The surface the binder covers here is a largely helical face of a bacterial large polyvalent protein-associated domain-containing protein. It combines an exposed tryptophan, several acidic side chains and a greasy patch. The binder is a nanobody. Every structure and every outcome described here comes from a prediction model; nobody has measured binding in an assay.

Target sequence: MVLEELLKHDETFRYQLLSRMVEDCNYYLGYGNRNTRDLWANDEWEQIEIMQALYESFPPEKKPEWLTPDDILGYGERMLTPLGEI

Starting nanobody: QVQLVESGGGLVQAGGSLRLSCTASGYTFDIRIMAWYRQAPGKERELVAAIFAAGFTLYADSVKGRFTISRDNTKNTVSLQMDSLKPEDTAVYYCNAGAREDDGRENEHFWGQGTQVTVSS

Predicted complex (target, then binder):
């Protein structure tokens, strides 16, 4: 699976990807108007799954200081809730 | 078409426990995520817990440590064990499943009818 291959990359790659994916979520929920194509994973569920896996792949001392598990949950709650898209 | 059937709701005293179950049936081969949502009267529906195909779980802060989501892929069943229930957990709980067709065009969301959970003080 794509997720398993992503987790084999080094810390620098995984950190940069996680950072990119968080910024994608911010855009998606804001000016991006929930456009799925703006997400790195091109799917809301895969986006959250990959972000969680990347976050958990870091030892506690190397986790990004600018991101918490609550932040990822918040993205999940807002992005995975089916809102009035047609 | 996938159909989701919830069970296990009811009335319970604060501090008690309930176990919700949801079974998916129908012609589908790739259910990637199963989740529980809840909606209290006058409030928006909110995600409670999700379990992904890879086994990762995600919980709302308000339920962490009290609720446990689990999945039995051989029976297409997701369960939510709810311990240490509080009156604010009172809501209709909905099962949700996401499936993706082989061509990858659209994710389809399937919802159950909901099961009422009422926690009395």
């Amino acid at each position: 699976m794509v997720l398993e291959e992503l987790l084999k990359h080094d810390e620098t790659f995984r950190y940069q990807l996680l950072s990119r994916m968080v910024e994608d979520c911010n855009y998606y929920l804001g000016y991006g108007n929930r456009n799925t194509r703006d997400l790195w994973a091109n799917d809301e569920w895969e986006q959250i799954e990959i972000m969680q896996a990347l976050y958990e792949s870091f030892p506690p001392e190397k986790k990004p200081e600018w991101l918490t598990p609550d932040d990822i949950l918040g993205y999940g709650e807002r992005m995975l809730t089916p809102l009035g898209e047609i | 078409q996938v159909q989701l059937v919830e069970s296990g709701g009811g009335l319970v005293q604060a501090g008690g426990s309930l176990r919700l179950s949801c079974t998916a049936s129908g012609y589908t081969f790739d259910i990637r995520i199963m989740a529980w949502y809840r909606q209290a009267p006058g409030k928006e529906r909110e995600l409670v817990a999700a379990i992904f195909a890879a086994g990762f779980t995600l919980y709302a802060d308000s339920v962490k440590g009290r609720f446990t989501i689990s999945r039995d892929n051989t029976k297409n069943t997701v369960s939510l064990q709810m311990d240490s229930l509080k009156p604010e957990d009172t809501a209709v709980y909905y099962c949700n499943a996401g499936a993706r067709e082989d061509d990858g065009r659209e994710n389809e969301h399937f919802w159950g009818q909901g099961t009422q959970v009422t926690v009395s003080s």

Numbering runs sequentially along each chain. On the target, W45 sits among the acids D43, E46 and E49, with L73, E77, L80 and P82 forming the neighboring patch. In the starting nanobody, R32 (CDR1) forms salt bridges with the target's E46 and E49, and R100 (CDR3) forms another with E46. I33, N107 and H109 pack on W45, F52 (CDR2) covers I48 and E49, and L58 reaches L73. From the framework, Y37 hydrogen-bonds to the backbone of L80 and W111 packs on P82. This design is the first baseline.

## Round 1: F56→H

F56 sits in CDR2, where it makes only light contact with the target's E49. The substitution exchanges its large nonpolar ring for a smaller, more polar one. On this prediction, F56→H would make binding weaker. The model gives no reliable placement for H56, so there are no new contacts to read. The loss of nonpolar surface is a plausible cause. The baseline stays as it was.

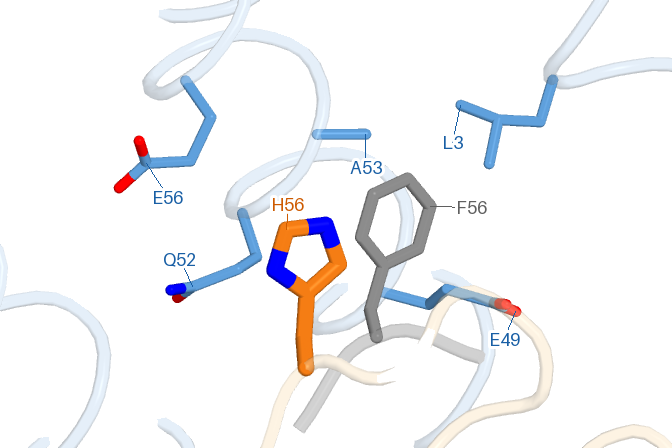
Close-up of F56→H near the target's E49 and Q52, with the old side chain in gray, the new one in orange and the target's residues in blue. Only one of the repeated predictions is pictured each time, with dashes for its possible hydrogen bonds; some don't hold up in repeat predictions, and the text doesn't count them.

## Round 2: A54→E/A97→P/G98→T/N107→K

Four substitutions arrive together. In CDR2, A54 lightly touches the target's E49. In CDR3, A97 has no lasting contact, G98 grazes W45, and N107 packs on W45 and hydrogen-bonds to D43. Summary for the foursome: a predicted setback. The variant's pose is too uncertain to interpret, and nothing here separates the four changes. The baseline is kept.

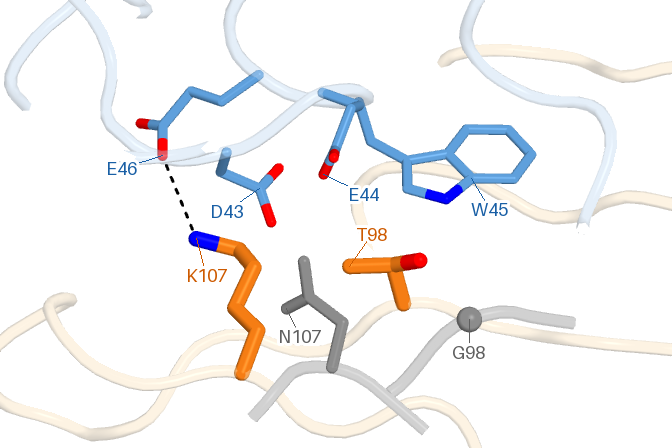
Close-up of N107→K and G98→T beside the target's D43, E44, W45 and E46.

## Round 3: F52→Y

F52, in CDR2, packs on the target's I48 and E49. Tyrosine keeps the aromatic ring and adds a hydroxyl. The modelled interaction between the target and the F52→Y variant suffers. With no trustworthy pose for Y52, the contacts cannot say why, though a polar group added to a nonpolar contact may be unwelcome. The baseline does not change.

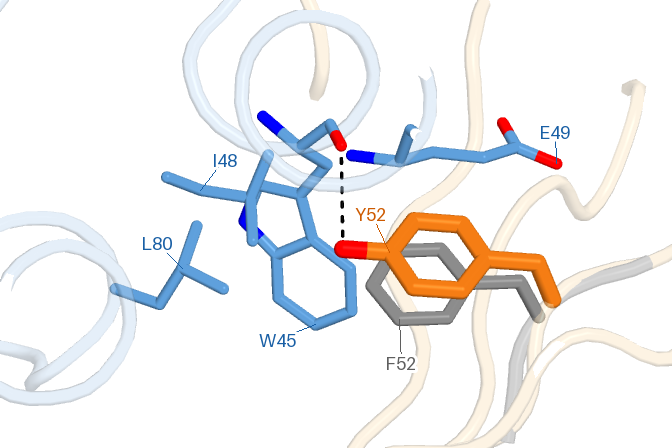
Close-up of F52→Y with the target's W45, I48, E49 and L80.

## Round 4: F52→I

The same phenylalanine, still packed on the target's I48 and E49, now becomes isoleucine, which is nonpolar but branched and without a ring. With F52→I in place, the binder is predicted to underperform the baseline. Again the model cannot place the new side chain with confidence. The missing aromatic ring is a reasonable suspect. F52 remains.

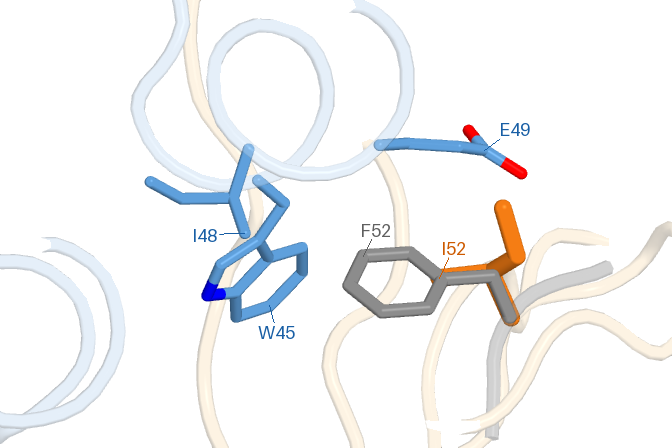
Close-up of F52→I, laid onto the earlier design's pose, with the target's W45, I48 and E49.

## Round 5: Y59→F/G98→S

Y59, at the end of CDR2, skims the target's L73, and G98 in CDR3 skims W45. One substitution removes a hydroxyl; the other adds a small polar side chain. What happens to predicted binding with this pair is that it stays put. Both residues lose their slight contacts, which probably contributed little to begin with. Neither change is carried forward.

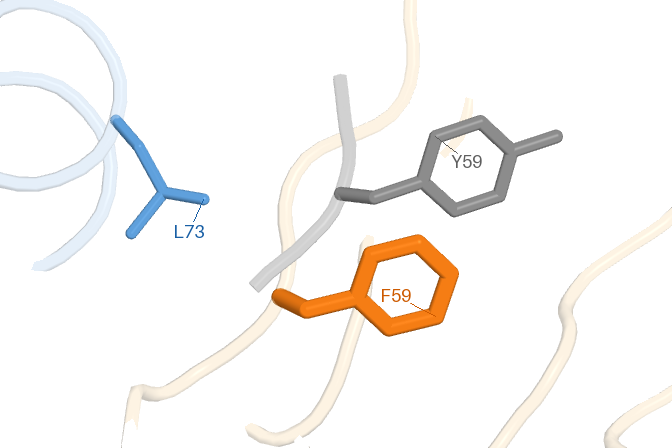
Close-up of Y59→F near the target's L73.

## Round 6: F52→M

Methionine is the third replacement for F52 and its packing on the target's I48 and E49. It is nonpolar and flexible, with no ring. Note: F52→M is expected to weaken the complex with the target. No dependable pose emerges for M52. As with isoleucine, loss of the aromatic ring may be the cause. The baseline keeps F52.

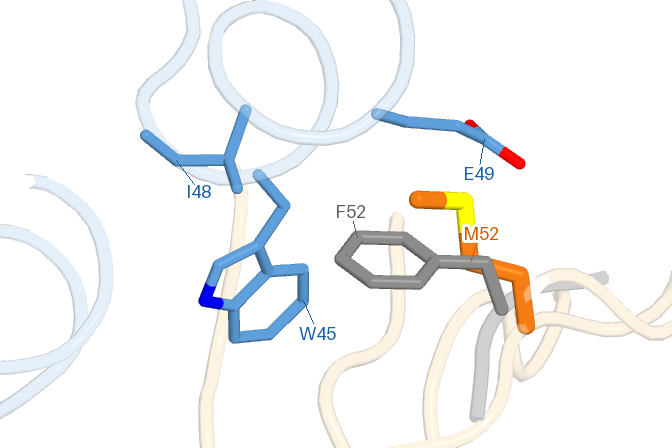
Close-up of F52→M, laid onto the earlier design's pose, with the target's W45, I48 and E49.

## Round 7: I33→G

I33, in CDR1, packs on the target's W45. Glycine removes the whole side chain. On this prediction, I33→G would make binding stronger. G33 only grazes W45, while the binder's R45 gains packing on the target's I86 and K64 loses its salt bridge with D70. These contacts do not clearly explain the gain; isoleucine's bulk may simply not be needed here. G33 enters the baseline.

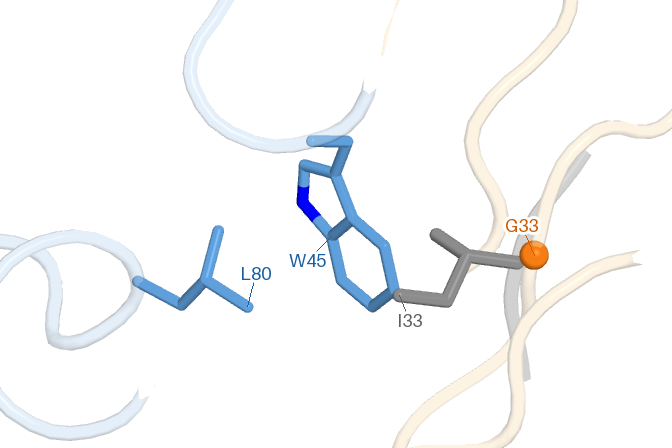
Close-up of I33→G with the target's W45 and L80.

## Round 8: A53→E

A53, in CDR2, hydrogen-bonds through its backbone to the target's E49. The substitution puts an acidic side chain near that acid. Summary for A53→E: a neutral change, as predicted. The backbone hydrogen bond gives way to a light touch on E49, apparently without a net cost. The baseline keeps A53.

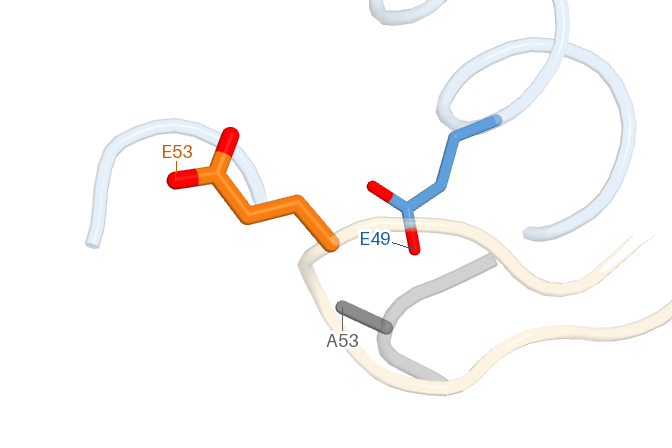
Close-up of A53→E beside the target's E49.

## Round 9: R32→L/L58→A

R32 packs on the target's E46 and forms a salt bridge with it. L58, in CDR2, packs on L73 and G76. Here the arginine loses its charge and the leucine most of its bulk. The predicted interaction between the target and this double variant suffers. L32 still packs on W45 and E46 but has no salt bridge, and A58 only brushes L73. Either loss could matter, and the pair does not tell them apart. Neither is adopted.

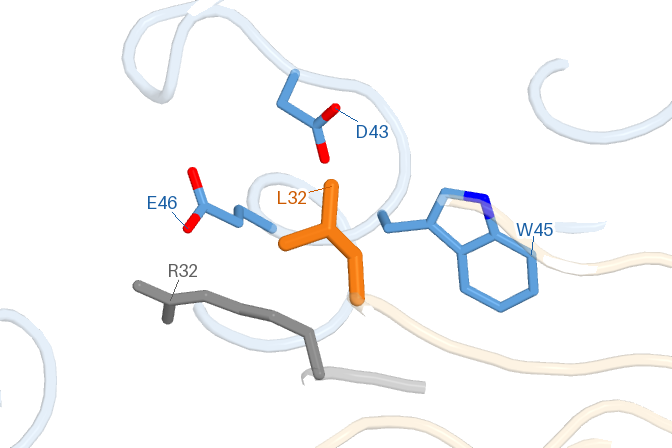
Close-up of R32→L with the target's D43, W45 and E46.

## Round 10: E106→R

E106, in CDR3, makes slight contact with the target's N42, close to the acids D43 and E44. The substitution reverses its charge. With E106→R in place, the binder is predicted to outbind the baseline by a wide margin. R106 packs on T36. Elsewhere, the binder's R45 packs on P82, N107 gains a backbone hydrogen bond to D43, and H109 hydrogen-bonds to W45. A positive charge probably suits this acidic neighborhood better than a negative one. R106 joins G33 in the baseline.

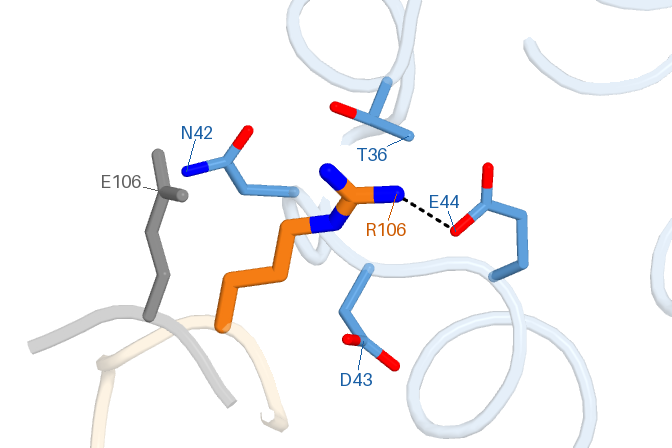
Close-up of E106→R with the target's T36, N42, D43 and E44.

## Round 11: D102→P

D102 lies in CDR3 without a lasting contact to the target. Proline removes its charge and stiffens the backbone. What happens to predicted binding with D102→P is that it goes down. P102 makes no lasting contact either, so contacts do not explain the result; a change in the loop's shape is one possibility. D102 stays.

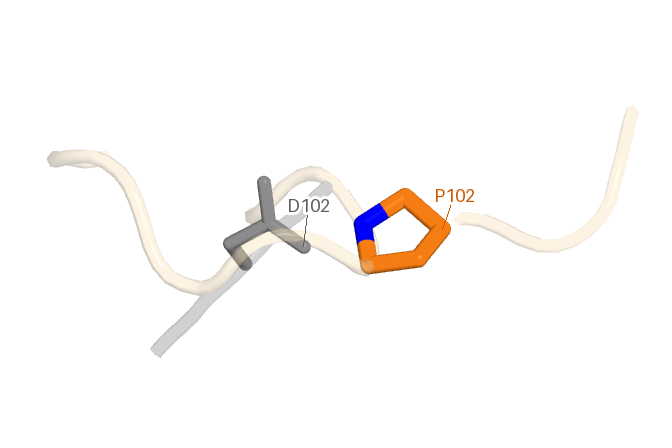
Close-up of D102→P, with no target residue close enough to be drawn.

## Round 12: F29→S/G33→I/A53→K/L58→F

Four positions change, including a return to isoleucine at 33. F29 has no steady contact, G33 grazes the target's W45, A53 hydrogen-bonds through its backbone to E49, and L58 packs on L73, G76 and E77. Note: this combination is expected to weaken the complex with the target severely. The model offers no dependable pose, so the damage cannot be assigned to any one change. The baseline stands.

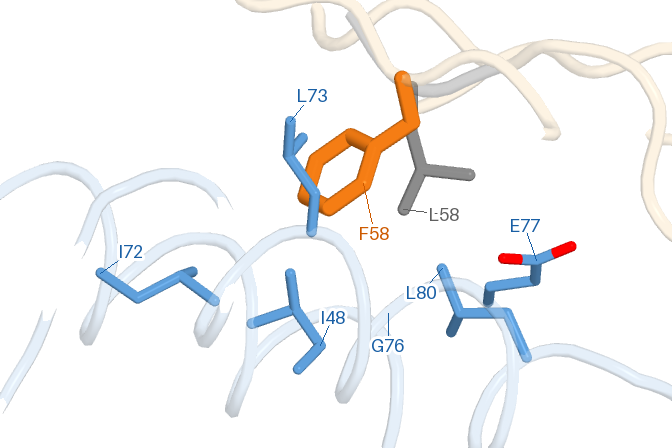
Close-up of L58→F with the target's I48, L73, G76, E77 and L80 among the residues drawn.

## Round 13: A54→S/G98→A

A54 packs on the target's E49 and hydrogen-bonds to it through its backbone, while G98 has no steady contact. Both substitutions are small. On this prediction, the pair would make binding stronger. S54 keeps those contacts and adds a further hydrogen bond to E49. A98 packs on W45, while H109 loses its hydrogen bond there. The added polar contact and the added nonpolar one may both help, but their shares are unknown. S54 and A98 are carried forward.

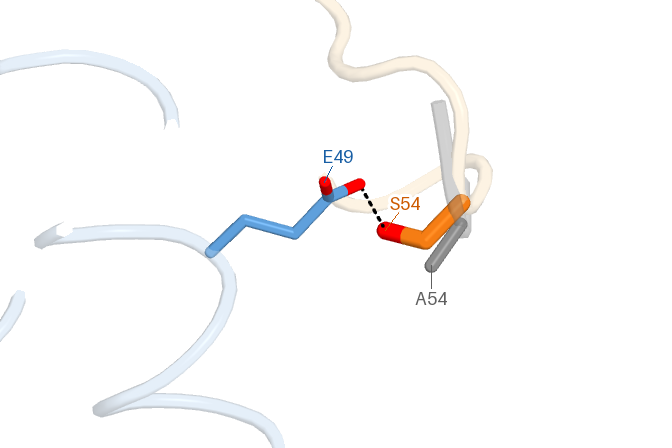
Close-up of A54→S beside the target's E49.

## Round 14: T57→I/H109→N

T57, in CDR2, skims the target's L73, and H109, in CDR3, packs on W45. Summary for the pair: a large predicted setback. I57 still only skims L73, N109 is reduced to a light touch on W45, and N107 loses a hydrogen bond to the target's E46. Asparagine's polar side chain may suit the tryptophan poorly, although T57→I is not ruled out as a cause. Both originals are retained.

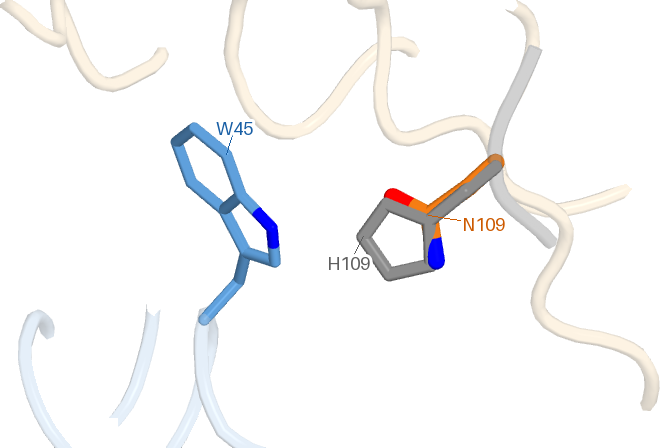
Close-up of H109→N beside the target's W45.

## Round 15: G33→I/I51→F/F52→Y/R100→Y

G33 and I51 lightly touch the target's W45, F52 packs on W45, I48 and E49, and R100 forms a salt bridge with E46. All four are replaced by larger or aromatic side chains, or both. The predicted interaction between the target and this variant suffers badly. There is no reliable pose to examine. Losing R100's charge could contribute, but so could the other three changes. None is kept.

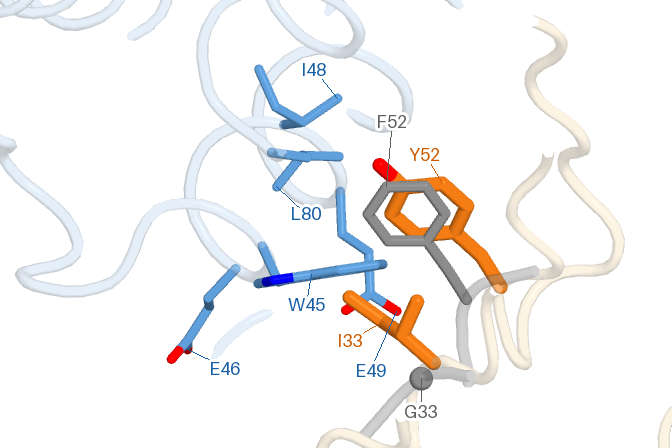
Close-up of F52→Y and G33→I with the target's W45, E46, I48, E49 and L80.

## Round 16: A53→E/S54→N/T57→V/H109→L

A53 lightly touches the target's E49, S54 packs on E49 and hydrogen-bonds to it, T57 skims L73, and H109 packs on W45. With all four substitutions in place, the binder is predicted to outbind the baseline. E53 makes a backbone hydrogen bond to E49, despite the like charges nearby. N54 keeps its backbone hydrogen bond to E49 and gains one to Q52. V57 still skims L73, and L109 lightly touches W45 and E85. The new polar contacts in CDR2 may help, but no single change can be credited. All four enter the baseline.

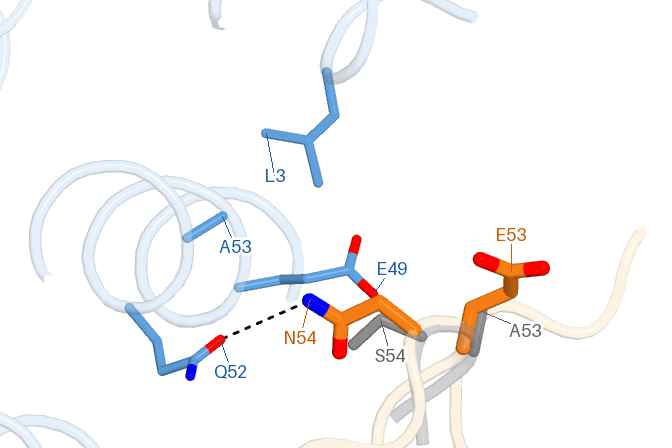
Close-up of S54→N and A53→E with the target's L3, E49, Q52 and A53.

## Round 17: R32→G

R32 forms salt bridges with the target's E46 and E49. Glycine removes the side chain and its charge. What happens to predicted binding with R32→G is that it drops sharply. G32 has no steady contact with the target, and the lost charge pairing is the likely reason. R32 is retained.

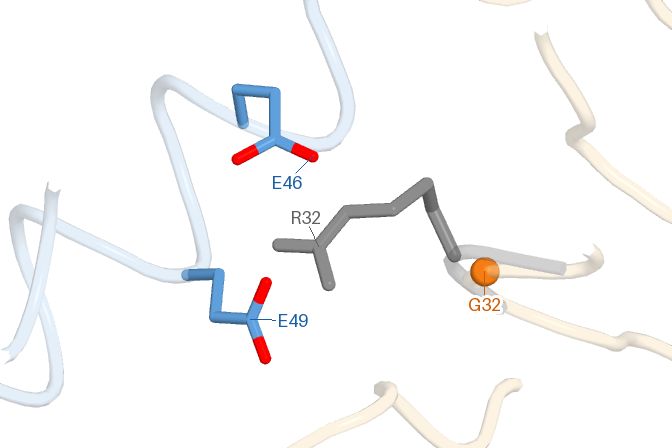
Close-up of R32→G with the target's E46 and E49.

## The final design

The best design overall is the one from round 16, predicted to bind far better than the starting nanobody. It differs from the start by I33→G, A53→E, A54→N, T57→V, G98→A, E106→R and H109→L.

Final nanobody: QVQLVESGGGLVQAGGSLRLSCTASGYTFDIRGMAWYRQAPGKERELVAAIFENGFVLYADSVKGRFTISRDNTKNTVSLQMDSLKPEDTAVYYCNAAAREDDGRRNELFWGQGTQVTVSS

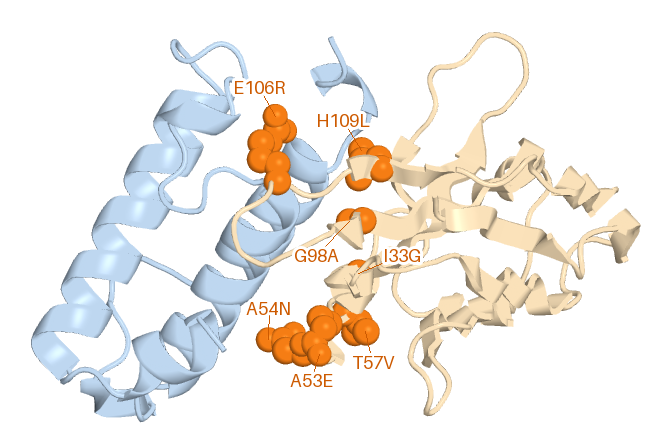
The whole final complex, with the target in pale blue, the binder in pale orange and the side chains that differ from the start as orange spheres.

## What this target wants from a binder

The predictions favor positive charge against the target's acids. R32 has the firmest support, since removing it alone is very costly. R106 is a large gain on its own, near N42 and D43. R100 pairs with E46, but it is tested only within a group.

They also favor a phenylalanine at position 52, over W45, I48 and E49: tyrosine, isoleucine and methionine each fall short alone. F56 likewise outperforms histidine, and in the final model it packs on Q52 and L73. L58 covers L73, G76 and E77, and both of its replacements appear in losing combinations, so keeping it is prudent rather than proven.

Small residues suit two spots near W45. Glycine at 33 helps by itself, and alanine at 98 belongs to a winning pair. At 54, serine and then asparagine arrive in winning groups, with polar contacts to E49 and Q52. Glutamate at 53 is neutral alone and acceptable in the final set. Leucine at 109 is part of a gain, and asparagine there part of a loss, so a nonpolar side chain is a tentative preference.

What to avoid, on these predictions, is losing the arginine at 32, replacing F52, or putting proline at 102, even though D102 itself touches nothing.